The target is a DUF2833 domain-containing protein from Burkholderiaceae: MESRVVPARFEHAVAMAPRMRAADCAECWAIANVEPLEALRISLEWSLYAWTWLVDEQPACMFGIGTTSLIGNAGSPWLLSTDLVAEHRVTFLRGCKPYLAHLRGKFPYLHNVVDARYVTCVKWLKRLGFVVHDAEPIGPAGALFHRFEIGE

The starting design is a 65-residue minibinder: MRLAQQDFDGDEEAANKFFAKKNKKEDDEAREEWRDLVEDNGGDAEKAADQLFSFAFIPPELLSQ

Co-folded model of the target and the binder:
Amino acid sequence: MESRVVPARFEHAVAMAPRMRAADCAECWAIANVEPLEALRISLEWSLYAWTWLVDEQPACMFGIGTTSLIGNAGSPWLLSTDLVAEHRVTFLRGCKPYLAHLRGKFPYLHNVVDARYVTCVKWLKRLGFVVHDAEPIGPAGALFHRFEIGE
Amino acid sequence: MRLAQQDFDGDEEAANKFFAKKNKKEDDEAREEWRDLVEDNGGDAEKAADQLFSFAFIPPELLSQ
């Protein structure tokens, strides 16, 4: 297996969208009634940084950090994946704490929301040090999401 | 603001550190974290993997339509 992280390109989103995990597709629909490719497009459009993890030249996931304010110190990390990430989960988990520390050096405050159905992701975020709040209705159908944050 | 002037090249090196270094201690810690997440799912590794790493960024202006 050969893998590398490269700057995200829209071509990666086009290639990855048909292979996005069912959980990710369901989350994109729950938060904003968007299909996988549109969710990737929006995430890329609002990102200061975005990357693609290539495994044997195939996009395994795309991730980055978005913002709606250039004068703030807040960032919104995001990640949308295919099943290839789960196949290489130890490698991905190993890198997460150092990468989070790197992001916090640039964004003292990080925040986003996560679909309340995905208990594993919620527990992972807590293990990374995020504060995860009680679920609340968010999105067009009122699906439950947890707001999460770290820093200040 | 420094964030507006930053480019991908500086952060590409940081992101690639996911794969740049093999460290037994870090790998063992990651395996333990994975094992704990699987245990939290009643030992169901497929369910744990299926629910890991799932969140998008949708700007607030686009929410709740």

The binder's first helix lies by target V5, W51 and H102, and its second crosses the target helices bearing R94 and R127. A later loop runs past target L79 and W124 toward W46. All structures and binding outcomes here are computer predictions, not measurements. Each round mutates the baseline, the best design so far.

## Round 1: K17L+D27E

What is the expected binding outcome of K17L+D27E?

Prediction: Probably unchanged binding.

In the binder's first helix, K17 has no stable partner, whereas leucine rests against target P98 and H102. In the second helix, D27 forms a salt bridge with target R94, which the longer glutamate only grazes. Gain and loss may cancel, and the baseline stays.

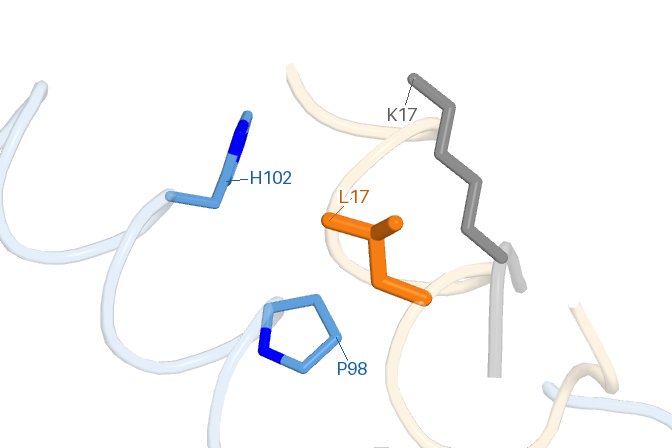
K17L beside target P98 and H102, with the old side chain gray, the new one orange and target residues blue. Throughout, dashed lines are the polar contacts of just the one model drawn; the text goes by what most predictions agree on, which may be fewer bonds.

## Round 2: D36N+E61I

Does D36N+E61I make a stronger binder, a weaker binder, or no change?

Prediction: No change.

Removing the charge from D36, in the second helix, costs its salt bridge with target R127. In the fourth helix, E61 only brushes target T68, and isoleucine finds no lasting contact. The bridge appears dispensable, and neither mutation is kept.

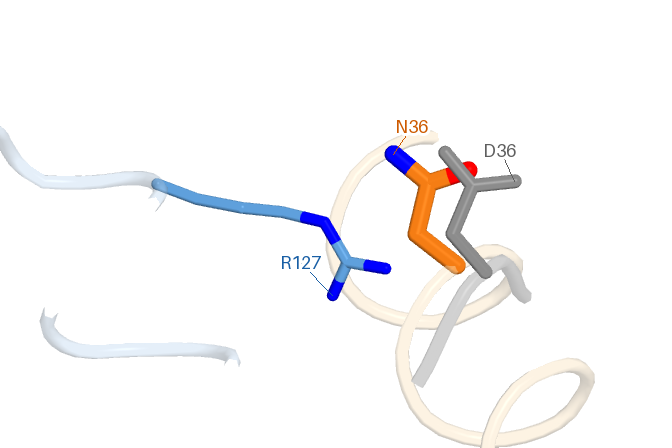
D36N beside target R127.

## Round 3: M1R+D11T

How would you characterise the effect of M1R+D11T on binding?

Prediction: Neutral, with binding essentially unaltered.

Arginine at the binder's tip loses methionine's contact with target L70. In the first helix, threonine gives up D11's contact with target Y49 and salt bridge to K106, but still touches W51 and hydrogen-bonds to H102. A small polar residue may suffice here. The baseline stands.

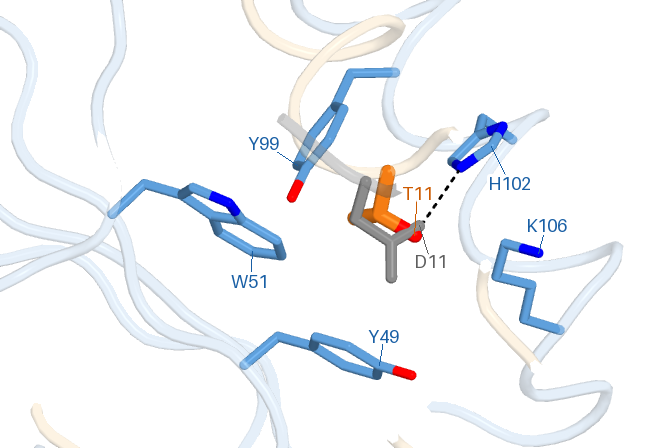
D11T among target Y49, W51, Y99, H102 and K106.

## Round 4: A49L

What should we expect from A49L?

Prediction: Probably the same binding.

This third-helix position hydrogen-bonds to target R21 through its backbone, and leucine preserves that bond while reaching target A86 and R89. There is evidently room for a larger side chain, but filling it earns nothing, so alanine stays.

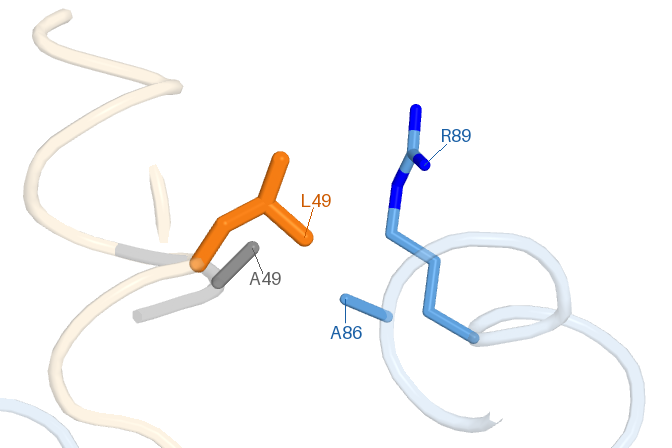
A49L beside target A86 and R89.

## Round 5: F19L+K21V

Where does F19L+K21V belong: stronger, weaker, or no change?

Prediction: No change.

Leucine at the end of the first helix keeps F19's contact with target V5, adds target W53 and makes a backbone hydrogen bond to R94. In the following loop, valine trades K21's backbone bond to R94 for packing against it. The contacts seem mostly redistributed, and we keep the baseline.

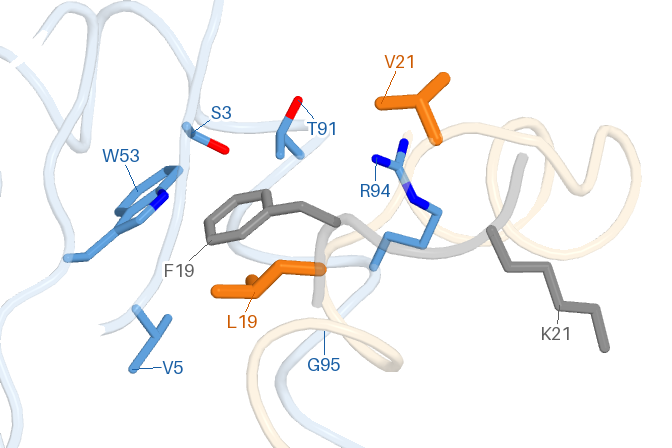
F19L+K21V near target V5, W53 and R94.

## Round 6: E12D

What effect does E12D have on binding?

Prediction: A neutral one.

Aspartate shortens this first-helix side chain by one carbon while keeping its charge. Both versions lie against target P7, so the extra reach seems unnecessary. The mutation is set aside.

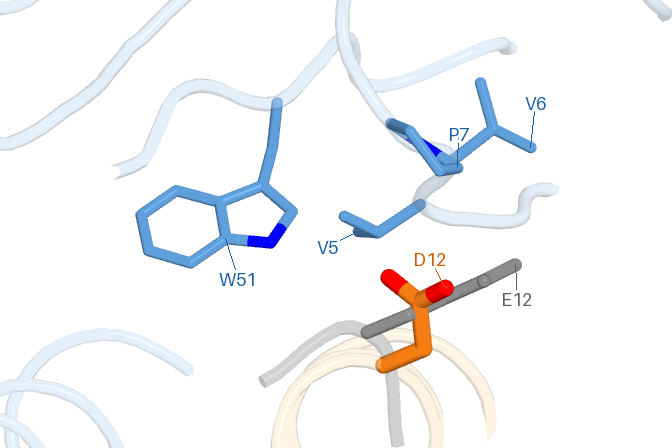
E12D beside target V5, V6, P7 and W51.

## Round 7: R2F+L37Y

What is the likely outcome of R2F+L37Y?

Prediction: Probably improved binding.

Near the binder's tip, R2 has no regular partner, while phenylalanine meets target L44. In the second helix, tyrosine keeps L37's contacts with target K123, W124 and R127 and extends to L93 and T120. Nearby, binder D40 gains a salt bridge to K123.

A broad ring with a polar tip plausibly suits this mix of greasy and polar surfaces, though the pairing prevents us from crediting either mutation alone. Both enter the baseline.

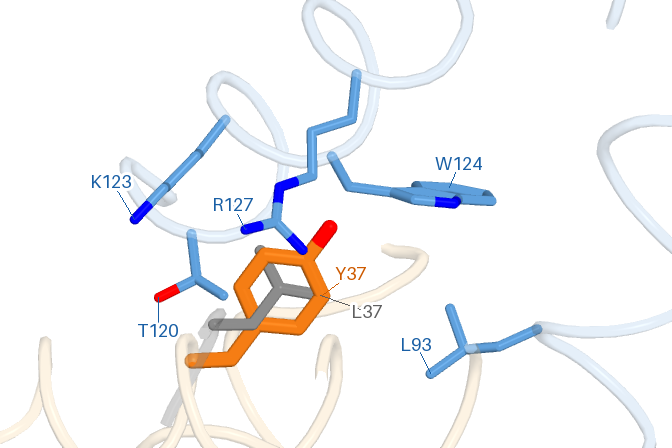
L37Y against target L93, T120, K123, W124 and R127.

## Round 8: Q6K

Is Q6K a stronger binder, a weaker binder, or no different?

Prediction: No different.

In the binder's opening loop, glutamine skims target L48 and Y49, and lysine skims S47 and L48. A position this loosely engaged probably has little use for a new charge. Glutamine remains.

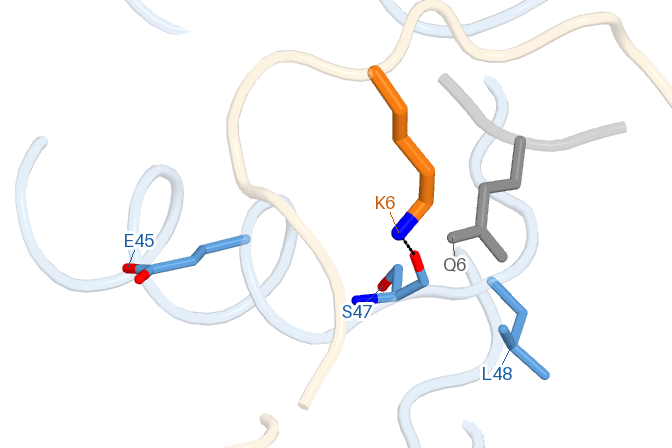
Q6K near target E45, S47 and L48, with the old binder superimposed on the new pose.

## Round 9: F2I+A56S

How does F2I+A56S affect binding?

Prediction: Neutrally, leaving it about the same.

Isoleucine loses F2's contact with target L44. In the binder's later loop, serine retains A56's backbone bonds to target E27 and N112, adds a side-chain hydrogen bond to E27 and touches L80. Neither mutation is adopted.

Losing the L44 contact without penalty hints that Y37 matters more in round 7, although serine could be masking a loss.

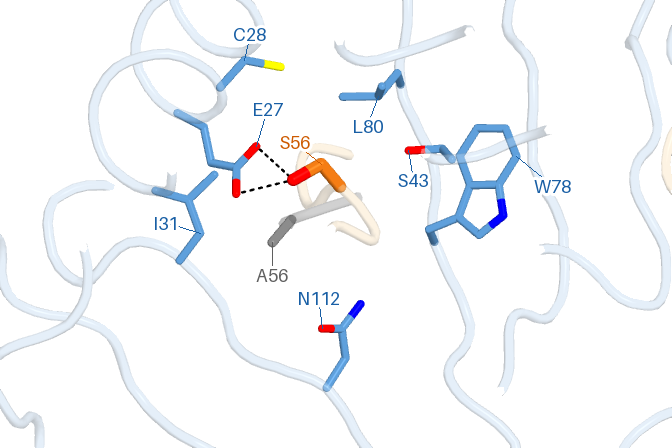
A56S among target E27, L80 and N112.

## Round 10: E33K+S64D

What binding outcome do you expect from E33K+S64D?

Prediction: Probably greatly diminished binding.

In the baseline, E33 of the second helix lies against target R127, while S64 near the binder's end has no consistent contact. The variant has no reliable bound structure and is dropped. Lysine beside arginine suggests charge repulsion, but we cannot exclude a contribution from S64D.

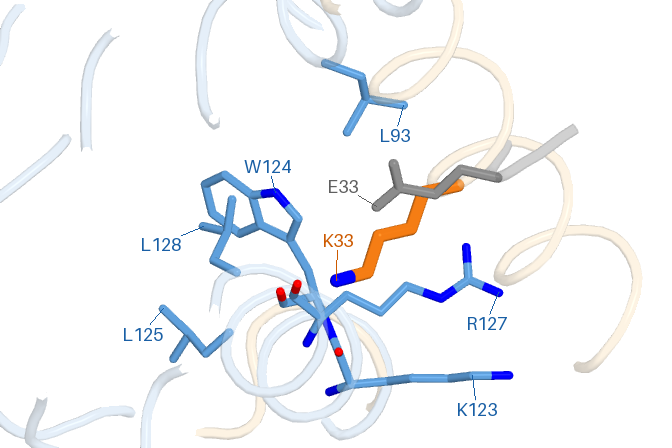
E33K near target K123, W124 and R127, with the variant superimposed on the earlier design's pose.

## Round 11: W34E

Which bin takes W34E: stronger, weaker, or no change?

Prediction: No change.

Tryptophan in the second helix leans on target R89. Glutamate keeps that contact, adds a salt bridge to it and touches L93. Arginine can partner either a ring or an acid, which may explain why so drastic a swap is tolerated. We retain tryptophan.

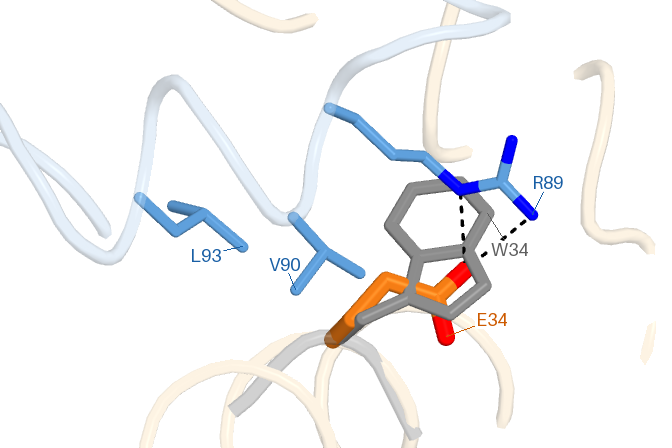
W34E beside target R89, V90 and L93.

## Round 12: L62E

How would you describe the effect of L62E?

Prediction: Neutral, with binding unaltered.

Leucine in the fourth helix makes only glancing contact with target W46, as does glutamate. There is probably little hydrophobic packing to lose, and the baseline holds.

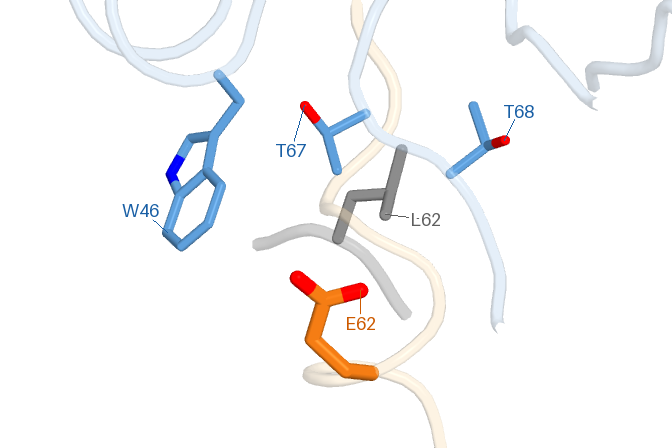
L62E near target W46, T67 and T68, with the old binder superimposed on the new pose.

## Round 13: F55M

What is the expected outcome of F55M?

Prediction: Probably much improved binding.

From the binder's later loop, F55 fills a hydrophobic pocket lined by target P77, W78, L79, W124, L125 and F148. Methionine keeps these contacts, gives up those with V114, C121 and E27, and pairs its backbone with L79. Binder F57 also gains packing against target A32 and I42.

The flexible side chain may let the loop settle better than a rigid ring does, so fit seems to matter more than bulk. M55 joins the baseline.

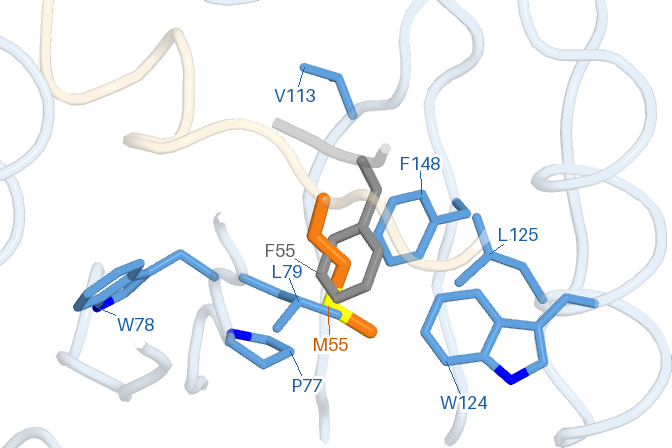
F55M among target P77, W78, L79, W124, L125 and F148.

## Round 14: E12Q

Would you sort E12Q as stronger, weaker, or no change?

Prediction: No change.

Glutamine preserves this first-helix position's contacts with target P7 and W51 and adds a hydrogen bond to the backbone of V5. Taken with E12D, this suggests that neither exact length nor charge is critical. Glutamate stays.

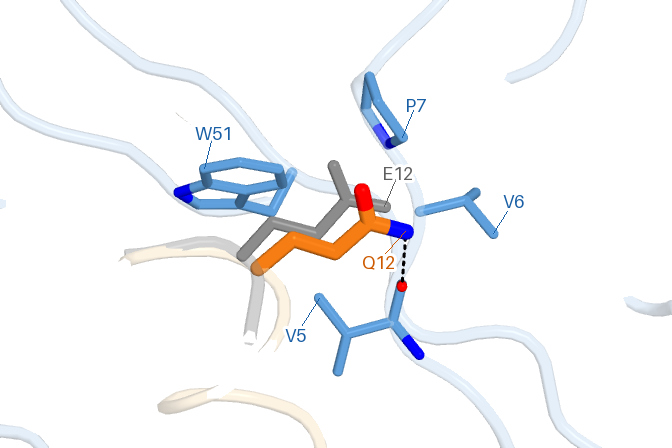
E12Q beside target V5, V6, P7 and W51.

## Round 15: F53K

What does F53K do to binding?

Prediction: It is very unfavourable, and binding suffers badly.

Binder F53, in the same loop as M55, nestles among target V85, R89, F92, L93 and W124. With lysine, no dependable complex emerges. Burying a positive charge in this largely nonpolar pocket, close to an arginine, is probably costly. The mutation is discarded.

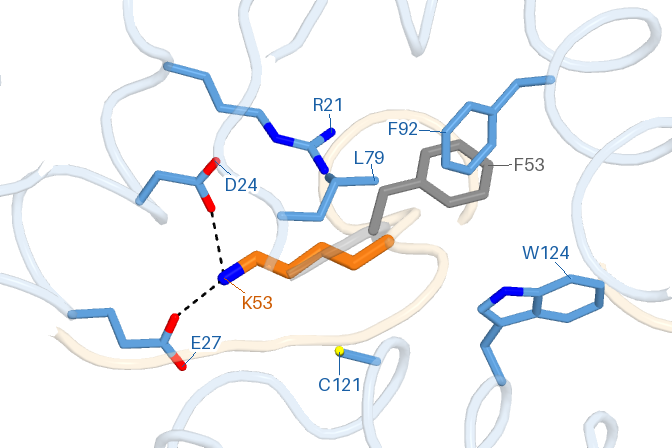
F53K near target R21, L79, F92 and W124.

## Round 16: Q51L

What outcome is likely for Q51L?

Prediction: Probably far weaker binding.

Q51, in the third helix, rests on target Y118 and T120, while its side-chain amide hydrogen-bonds to the backbone of V119 and T120. Leucine cannot make those bonds, and the variant's placement on the target becomes uncertain. Leaving the backbone groups without a partner is a likely cause, so glutamine remains.

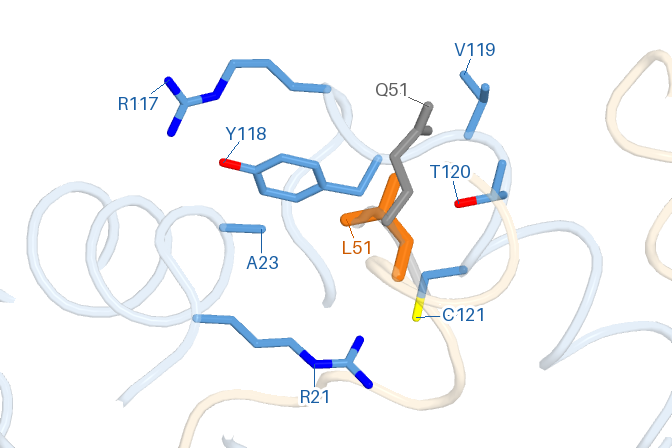
Q51L beside target Y118, V119, T120 and C121.

## Round 17: E26L

Does E26L give a stronger binder, a weaker binder, or no change?

Prediction: A stronger binder.

E26, in the second helix, lies against target R94, whereas leucine only brushes R94 and P98. Elsewhere, binder D50 no longer sits close to the like-charged target D83. That relief may help, as may leucine's preference for helices, but the local contacts do not explain the gain. L26 is carried forward.

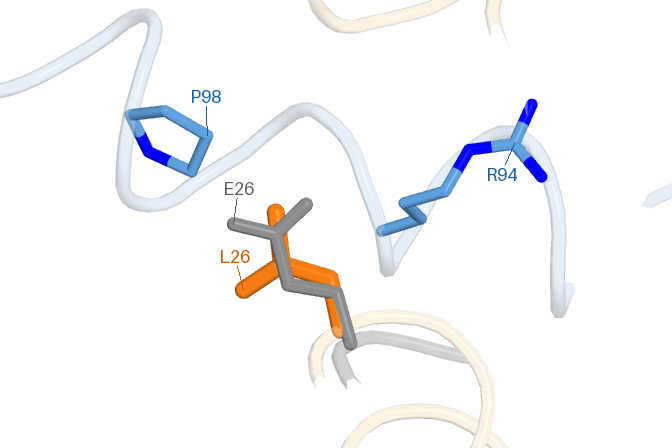
E26L beside target R94 and P98.

## Round 18: F53P

How would you characterise the effect of F53P?

Prediction: Unfavourable, with weaker binding.

Proline keeps the loop's backbone bond to target R21 and its contacts with F92 and W124, but loses V85, R89 and L93. The binder shifts, and its D11 parts from target W51 and H102. Proline is nonpolar, which may explain why it fares better than lysine, yet it probably underfills the pocket and constrains the backbone. We keep F53.

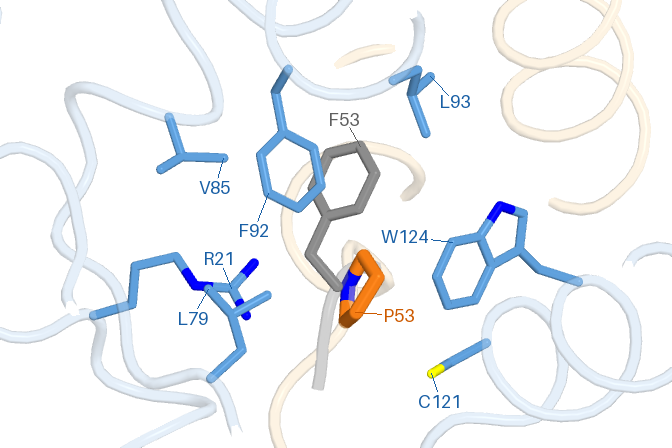
F53P among target R21, V85, F92, L93 and W124.

## Round 19: K22P+F53P

What should we expect from K22P+F53P?

Prediction: Probably diminished binding.

In the loop after the first helix, lysine and proline alike only graze target R94. P53 touches target F92, C121 and W124 but loses V85, R89, L93 and the bond to R21. Since F53P alone is also predicted to weaken binding, it is the likely cause. The baseline is unchanged.

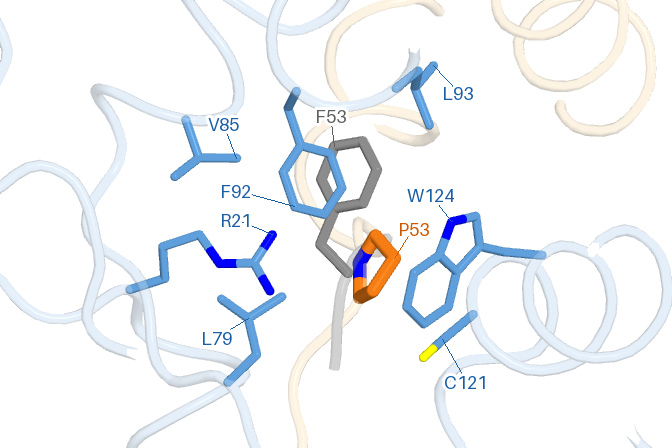
F53P near target R21, F92, C121 and W124.

## What this target wants

The best design carries R2F+E26L+L37Y+F55M and is predicted to bind far better than the start, with a confidently modelled interface: MFLAQQDFDGDEEAANKFFAKKNKKLDDEAREEWRDYVEDNGGDAEKAADQLFSMAFIPPELLSQ

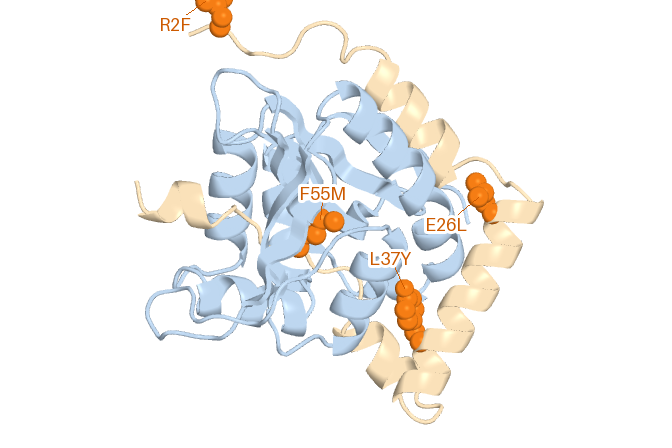
The final complex, with the target pale blue, the binder pale orange and side chains that differ from the start as orange spheres.

The predictions favour a core built on binder positions 51, 53 and 55. They prefer glutamine at 51 to hydrogen-bond with the target backbone, phenylalanine at 53 to fill the pocket by target F92 and W124, and flexible, hydrophobic methionine at 55. Binder F57 extends this packing toward target I42, though it is never varied.

Along the second helix, they favour leucine at 26, for unclear reasons, and tyrosine at 37, which is tested only alongside R2F. Binder positions 6, 12, 34, 49 and 62 tolerate the substitutions tried, and added contacts there bring no predicted gain.

The changes to avoid, by these predictions, are leucine at 51, lysine or proline at 53, and E33K+S64D, where a positive charge facing target R127 is the suspected problem.